The target is the RxLR-like protein from Peronosporaceae.

Target sequence: MPCSKLHVQSYGLFWFLSTVYLVHAAFFDTNLSTDTVFNLIVRRPRVAGGTLTIPIDSSVRLVKCSRGEARYNTIRLRYGISRKCLILRASDTLERDKWLVGIIQAMAALQNIGPYLPISAVD

Starting binder, 63 residues: DKETKELADKLAKYLLKKSGKSDKYAEEFYKKYKENIDKYDSYELLFLMNEFVIFIIFLRKIN

Everything below, structures and outcomes alike, was computed; nothing was measured in an assay.

Introduced into the parent, F47H and R60L together were predicted to produce a loss in binding to the target. Both positions are on the binder's third helix. F47 had packed against the target's L62, V63, K64 and L100; H47 kept only L62 and K64. At position 60, contact moved from the target's Q111 to I113. The whole binder also shifted, and E3, T4 and L7 on its first helix lost their contacts with L94, D97 and K98. A likely factor is that histidine is smaller and more polar than phenylalanine, but the pair can't be separated. The parent stayed as it was.

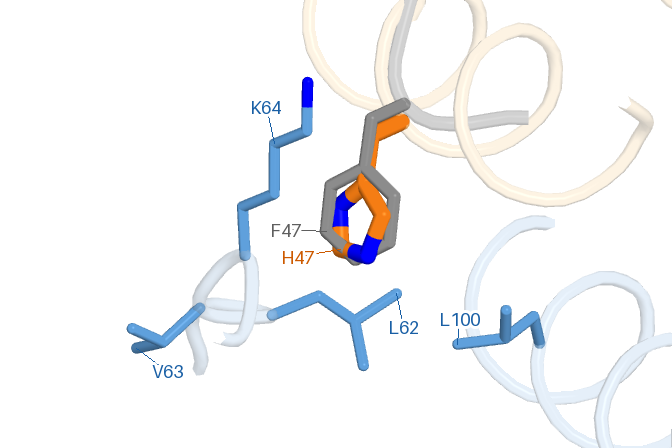
F47H, with the old side chain in gray, the new one in orange and the target's L62, V63, K64 and L100 in blue. Throughout, dashed lines are the polar contacts of just the one model drawn; the text counts only contacts that most of the models share.

Per the model, K18A probably left recognition of the target intact. K18 is on the binder's first helix, where it rested against the target's N112. A18 had no steady contact at all, yet the prediction hardly moved, so that lysine contact probably contributed little. With nothing gained, K18 stayed in the parent.

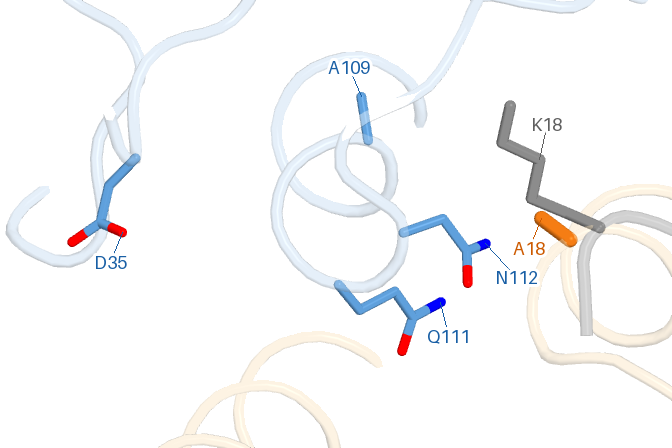
K18A, shown with the target's D35, A109, Q111 and N112.

With Y43N and V53M in the sequence, affinity was predicted to be lower. Y43, on the third helix, had packed against the target's K64, R96 and L100 and hydrogen-bonded to the backbone of C65. N43 kept that hydrogen bond and added one to R96, but its only packing was on A70. M53 still touched M107 and A108, and reached I104 too. The binder shifted as well. My inference is that asparagine couldn't replace the packing of an aromatic ring, though V53M may share the blame. The parent was unchanged.

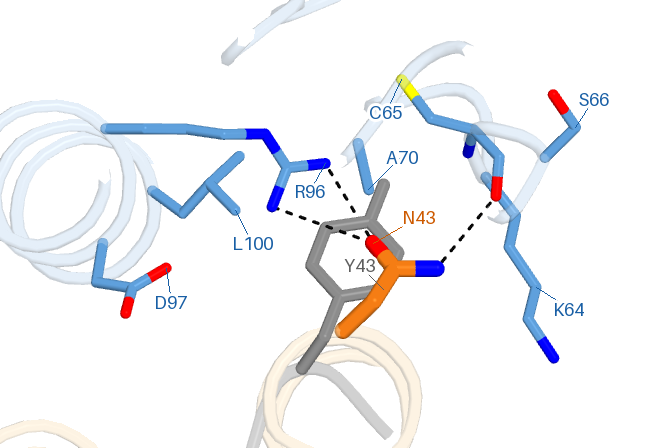
Y43N, shown with the target's K64, C65, S66, A70, R96, D97 and L100.

Our calculations indicated that E44V plus N50D strongly disfavored complex formation with the target. Both are third-helix positions. E44 had only grazed the target's K64, while N50 sat against L62 and I104. The model couldn't place either new side chain reliably, so there are no new contacts to interpret. One possible reason is that D50 would put a negative charge beside two nonpolar residues. Neither mutation was kept.

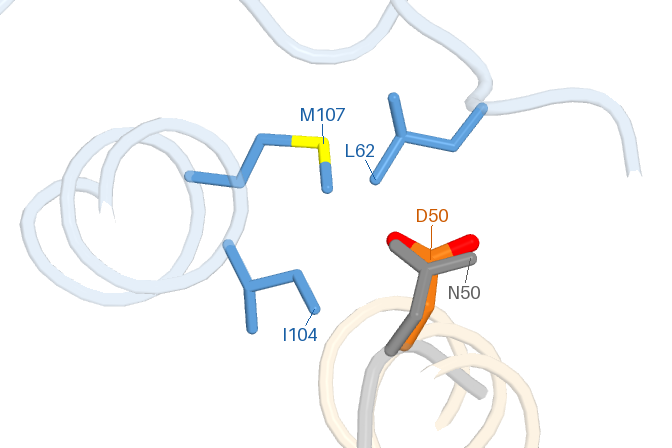
N50D, shown with the target's L62, I104 and M107.

With E3F and I54L introduced, the binder's predicted affinity for the target fell. I54L looked harmless by contacts: L54 touched the target's R61 and M107 just as I54 had. On the first helix, F3 lost E3's contact with L94, and L7, L11 and Y14 lost their contacts with K98, V101 and Q105. S42 gained a hydrogen bond to D97. The loss probably reflects the weaker hold of the first helix, but the pair doesn't show which mutation caused it. The parent stood.

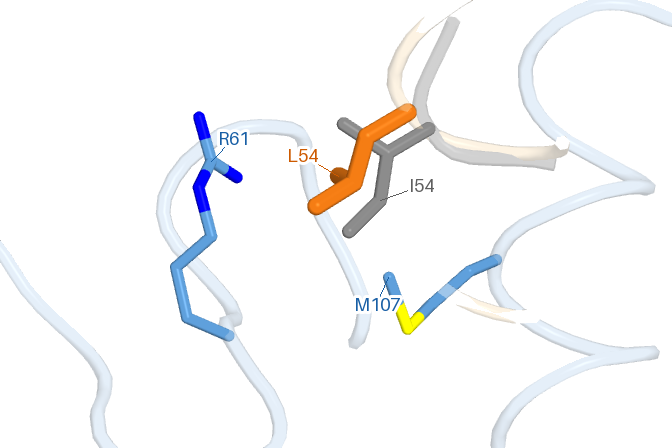
I54L, shown with the target's R61 and M107.

The T4R mutant was predicted to bind the target more avidly than the parent. T4, near the start of the first helix, had packed against D97 and hydrogen-bonded to it. R4 formed a salt bridge with D97 and also packed on T93 and L94, despite sitting near the like-charged R96. S42 picked up a hydrogen bond to D97 too. The likely gain is a positive charge meeting the target's negative one. T4R went into the parent.

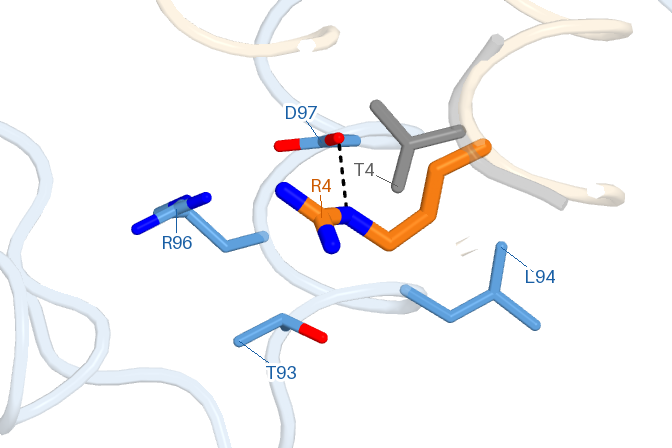
T4R, shown with the target's T93, L94, R96 and D97.

Introduced into this new parent, V53W was predicted to produce a loss in binding to the target. V53 lies on the third helix against the target's M107 and A108. W53 kept A108, gave up M107 and took Q111, while neighboring I56 lost its own contact with Q111. The tryptophan is probably too bulky for a spot that valine fills. V53 stayed.

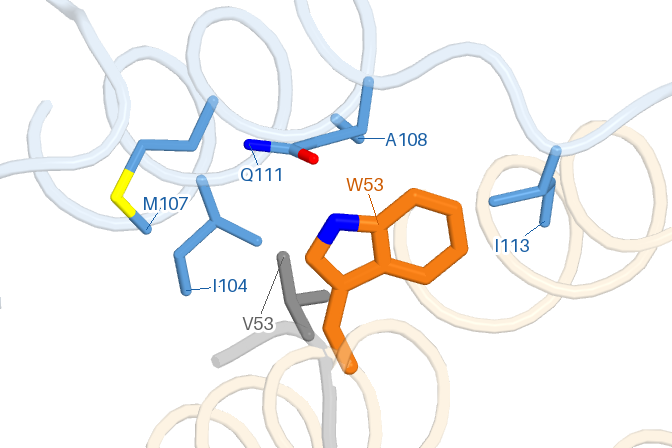
V53W, shown with the target's I104, M107, A108, Q111 and I113.

Per the model, S19Y with S42K probably impaired recognition of the target badly. S19 had only brushed the target's I113, and Y19 made no steady contact. S42 had hydrogen-bonded to D97; K42 merely skimmed D97 and V122. R4 also lost its packing on T93 and L94, and L11 lost Q105. Losing the S42 hydrogen bond may be part of it, but the contacts don't explain why a positive lysine failed to engage the negative D97. Both serines stayed.

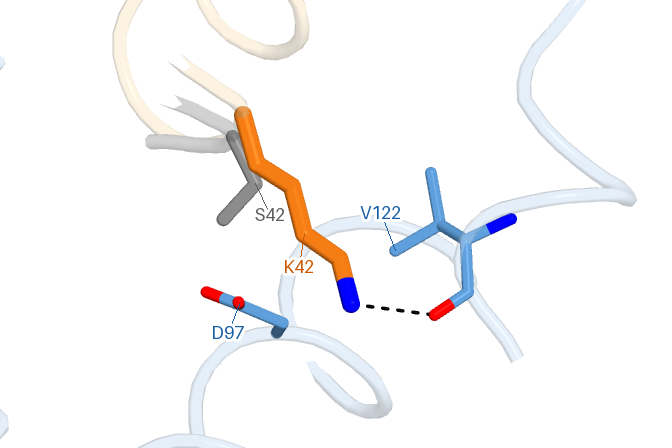
S42K, shown with the target's D97 and V122.

With R4S and M49A in the sequence, affinity was predicted to be higher. This replaced the arginine gained earlier: S4 gave up the salt bridge and the packing on T93 and L94, but packed on D97 and hydrogen-bonded to it. M49, on the third helix, had no steady contact with the target, and neither did A49. F47 even lost its contact with L100. The contacts don't account for this gain, and the credit can't be assigned to either mutation. Both were carried forward.

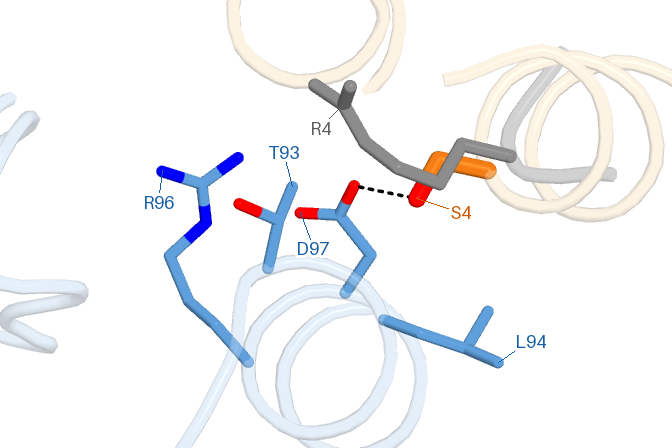
R4S, shown with the target's T93, L94, R96 and D97.

Our calculations indicated that Y43F disfavored complex formation with the target. This is a clean test, since tyrosine and phenylalanine differ only by a hydroxyl. F43 still packed on the target's K64, R96 and L100, and added A70, but the hydrogen bond to the backbone of C65 was gone. The loss probably comes from that missing bond. Y43 stayed in the parent.

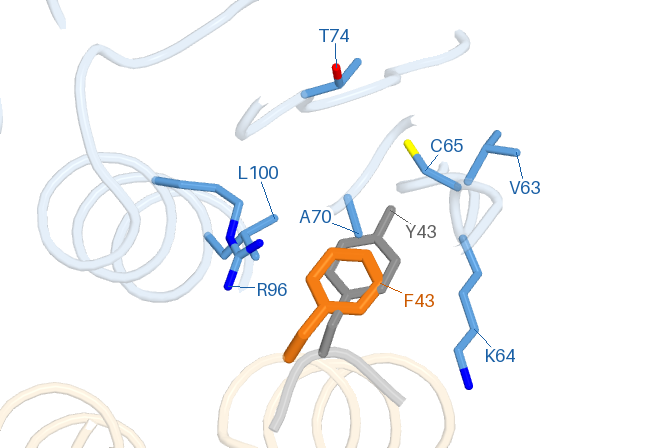
Y43F, shown with the target's V63, K64, C65, A70, T74, R96 and L100.

With S4K and V53M introduced, predicted affinity for the target fell sharply. K4 hydrogen-bonded to T93 and packed on T93 and L94, but no longer touched D97. M53 kept V53's contacts with M107 and A108, while I54 next door lost both R61 and M107. A lysine that misses D97 gets little use from its charge, which may explain some of the drop; V53M may explain the rest. The parent kept S4 and V53.

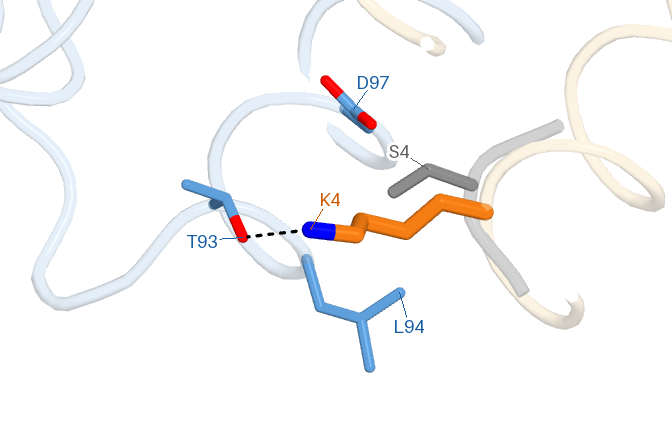
S4K, shown with the target's T93, L94 and D97.

The I56L mutant was predicted to bind the target just as the parent did. I56 is toward the end of the third helix, where it packed on the target's Q111. L56 let go of Q111 and only skimmed I113. The two side chains are similar in size and equally nonpolar, which fits the flat result. I56 was retained.

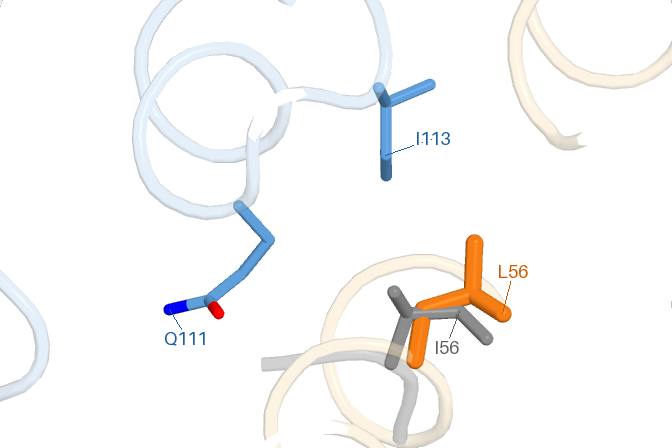
I56L, shown with the target's Q111 and I113.

Introduced into the parent, L7V and L46Q together were predicted to produce a large loss in binding to the target. On the first helix, V7 swapped L7's contact with L94 for one with V101 and kept K98. On the third, Q46 held on to D97 and L100, added V101 and even hydrogen-bonded to D97. So by contact alone Q46 looked better. The likely cost is less nonpolar bulk at both positions, though their shares are unknown. Both leucines stayed.

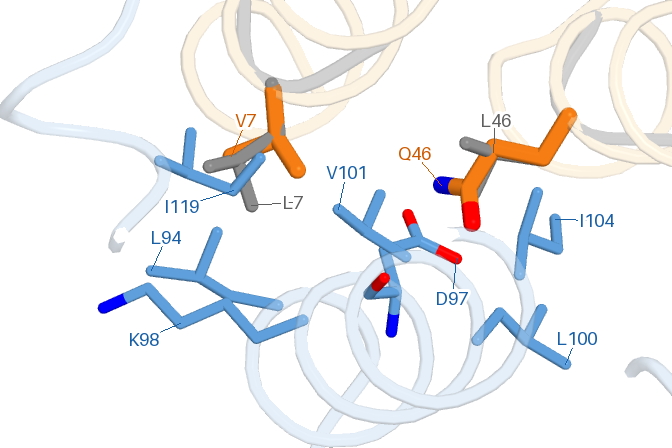
L7V and L46Q, shown with the target's L94, D97, K98, L100, V101, I104 and I119.

Per the model, S4A with K13R probably impaired recognition of the target. K13, on the first helix, made no steady contact before or after the change to arginine. A4 only grazed L94 and D97, where S4 had packed on D97 and hydrogen-bonded to it. Alanine has no hydroxyl, so the lost hydrogen bond is the likeliest cause, with K13R not ruled out. S4 and K13 were kept.

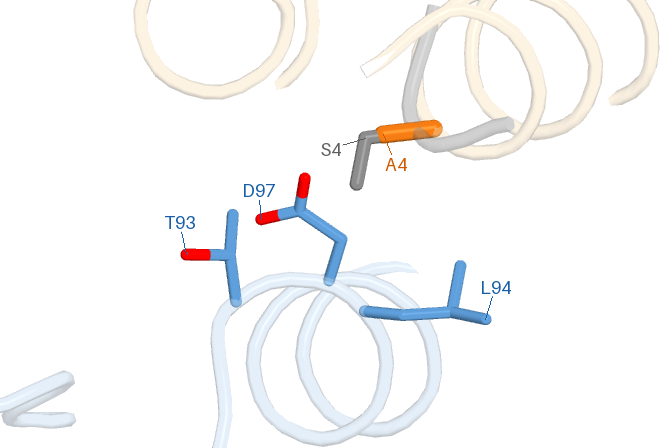
S4A, shown with the target's T93, L94 and D97.

With Y43E and R60L in the sequence, affinity was predicted to be much lower. E43 did form a salt bridge with the target's R96, but it lost Y43's packing on K64 and L100 and the hydrogen bond to the backbone of C65. L60 still packed on Q111, as R60 had. The new charge pair probably didn't make up for the lost aromatic ring and hydroxyl, although R60L came along too. Neither change was carried forward.

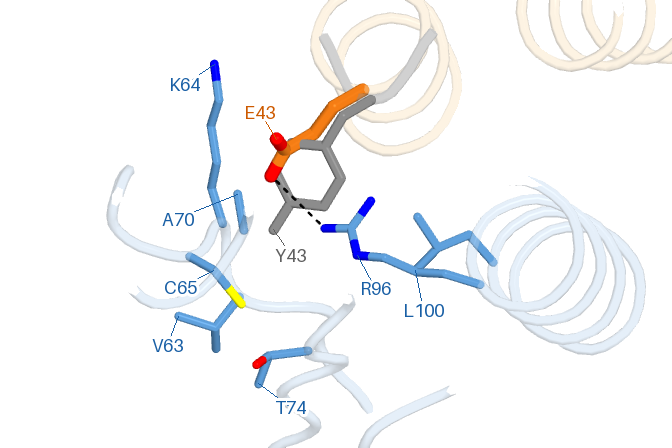
Y43E, shown with the target's V63, K64, C65, A70, T74, R96 and L100.

Our calculations indicated that K18A plus R60K favored complex formation with the target. K18 had only skimmed N112 and L117; A18 packed on I113. K60 kept R60's positive charge but, instead of packing on Q111, hydrogen-bonded to its backbone. Y14 also gained a hydrogen bond to the backbone of G114. These added polar contacts may account for the gain. K18A alone had been neutral in an earlier parent, which hints at R60K without proving it. Both mutations joined the parent.

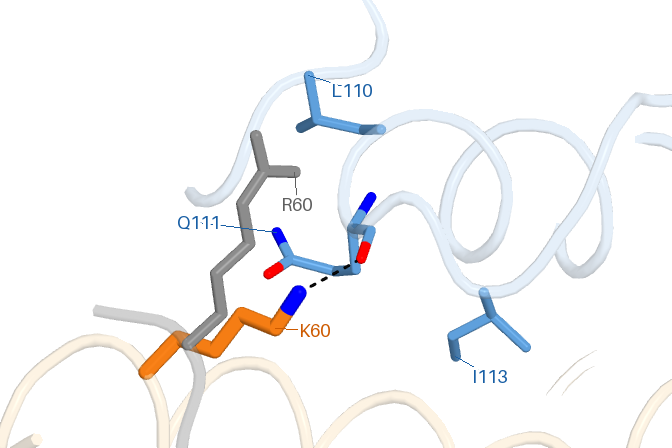
R60K, shown with the target's L110, Q111 and I113.

With F55Y and I57N introduced, the predicted affinity for the target fell. F55, on the third helix, had no steady contact with the target, and nor did Y55. N57 kept I57's packing on Q111 and gained a hydrogen bond to the backbone of M107. Meanwhile Y14 lost its hydrogen bond to the backbone of G114, and I56 lost I113. Those losses may outweigh N57's gain, but the pair can't be split. The parent held.

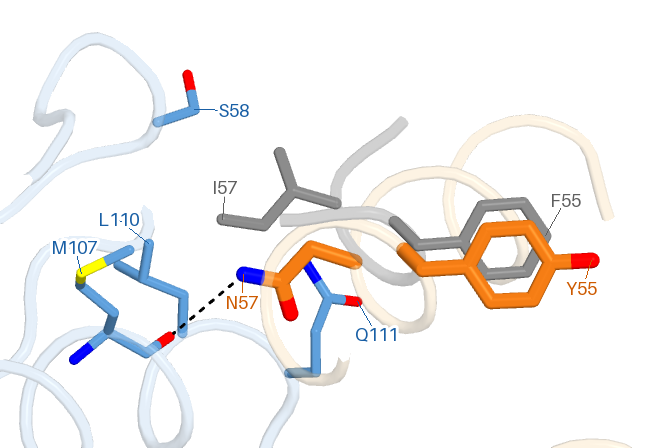
I57N and F55Y, shown with the target's S58, M107, L110 and Q111.

The L46V and K60F double mutant was predicted to bind the target far less avidly than the parent. V46 kept L100 but lost D97 and V101. F60 packed on Q111, without K60's hydrogen bond to its backbone. K10, on the first helix, also lost I119. Valine is shorter than leucine, which probably explains its lost contacts; how much K60F added is unknown. Neither mutation was kept.

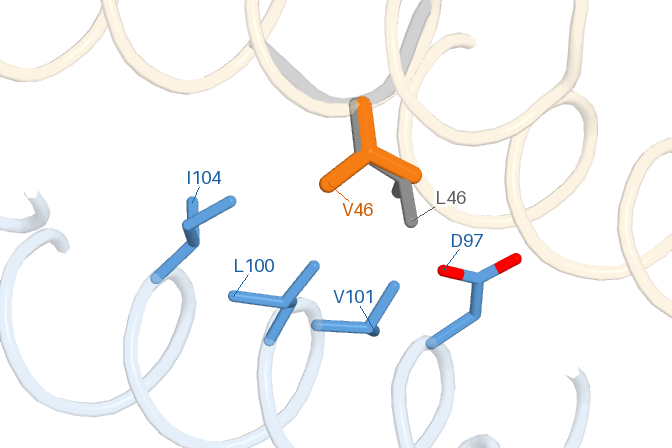
L46V, shown with the target's D97, L100, V101 and I104.

The overall best was therefore the K18A plus R60K variant, which differs from the start by T4S, K18A, M49A and R60K and was predicted to bind far better than it.

Final sequence: DKESKELADKLAKYLLKASGKSDKYAEEFYKKYKENIDKYDSYELLFLANEFVIFIIFLKKIN

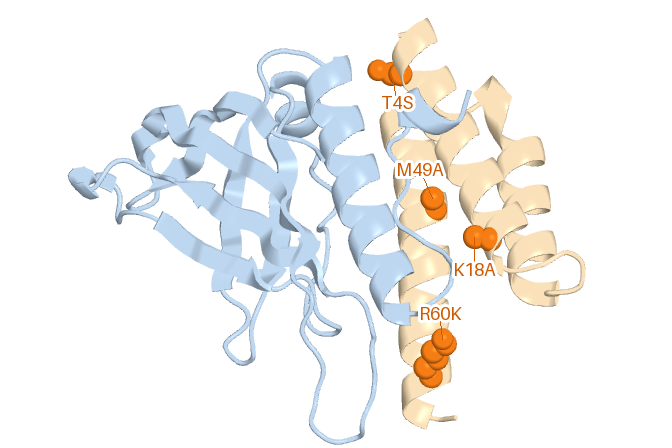
The whole final complex, with the target in pale blue, the binder in pale orange and the side chains that differ from the start as orange spheres.

As for what this target wants from a binder, the predictions favor a third helix anchored by Y43. It appears to need both an aromatic ring and a hydroxyl: phenylalanine lost on its own, and asparagine and glutamate lost in pairs. L46 should probably stay a leucine, since the polar and the shorter replacement both came with large losses, each alongside another mutation. V53 suits the surface at M107 and A108; tryptophan was worse alone, and methionine was in two losing pairs. F47 and N50 look worth keeping, on thinner evidence.

On the first helix, position 4 should engage the target's D97. Arginine beat threonine there, and serine, paired with M49A, beat arginine; alanine and lysine were in losing pairs. S42, which also reaches D97, is best left small and polar. At position 60, lysine was in the winning pair, while leucine and phenylalanine appeared only in losing ones. Positions 18 and 56 seem tolerant, as K18A and I56L were each neutral alone.

The main thing to avoid is trading a well-packed nonpolar or aromatic side chain for a single new polar contact. N43, E43, Q46 and N57 each gained one, and every variant carrying them was predicted to be worse.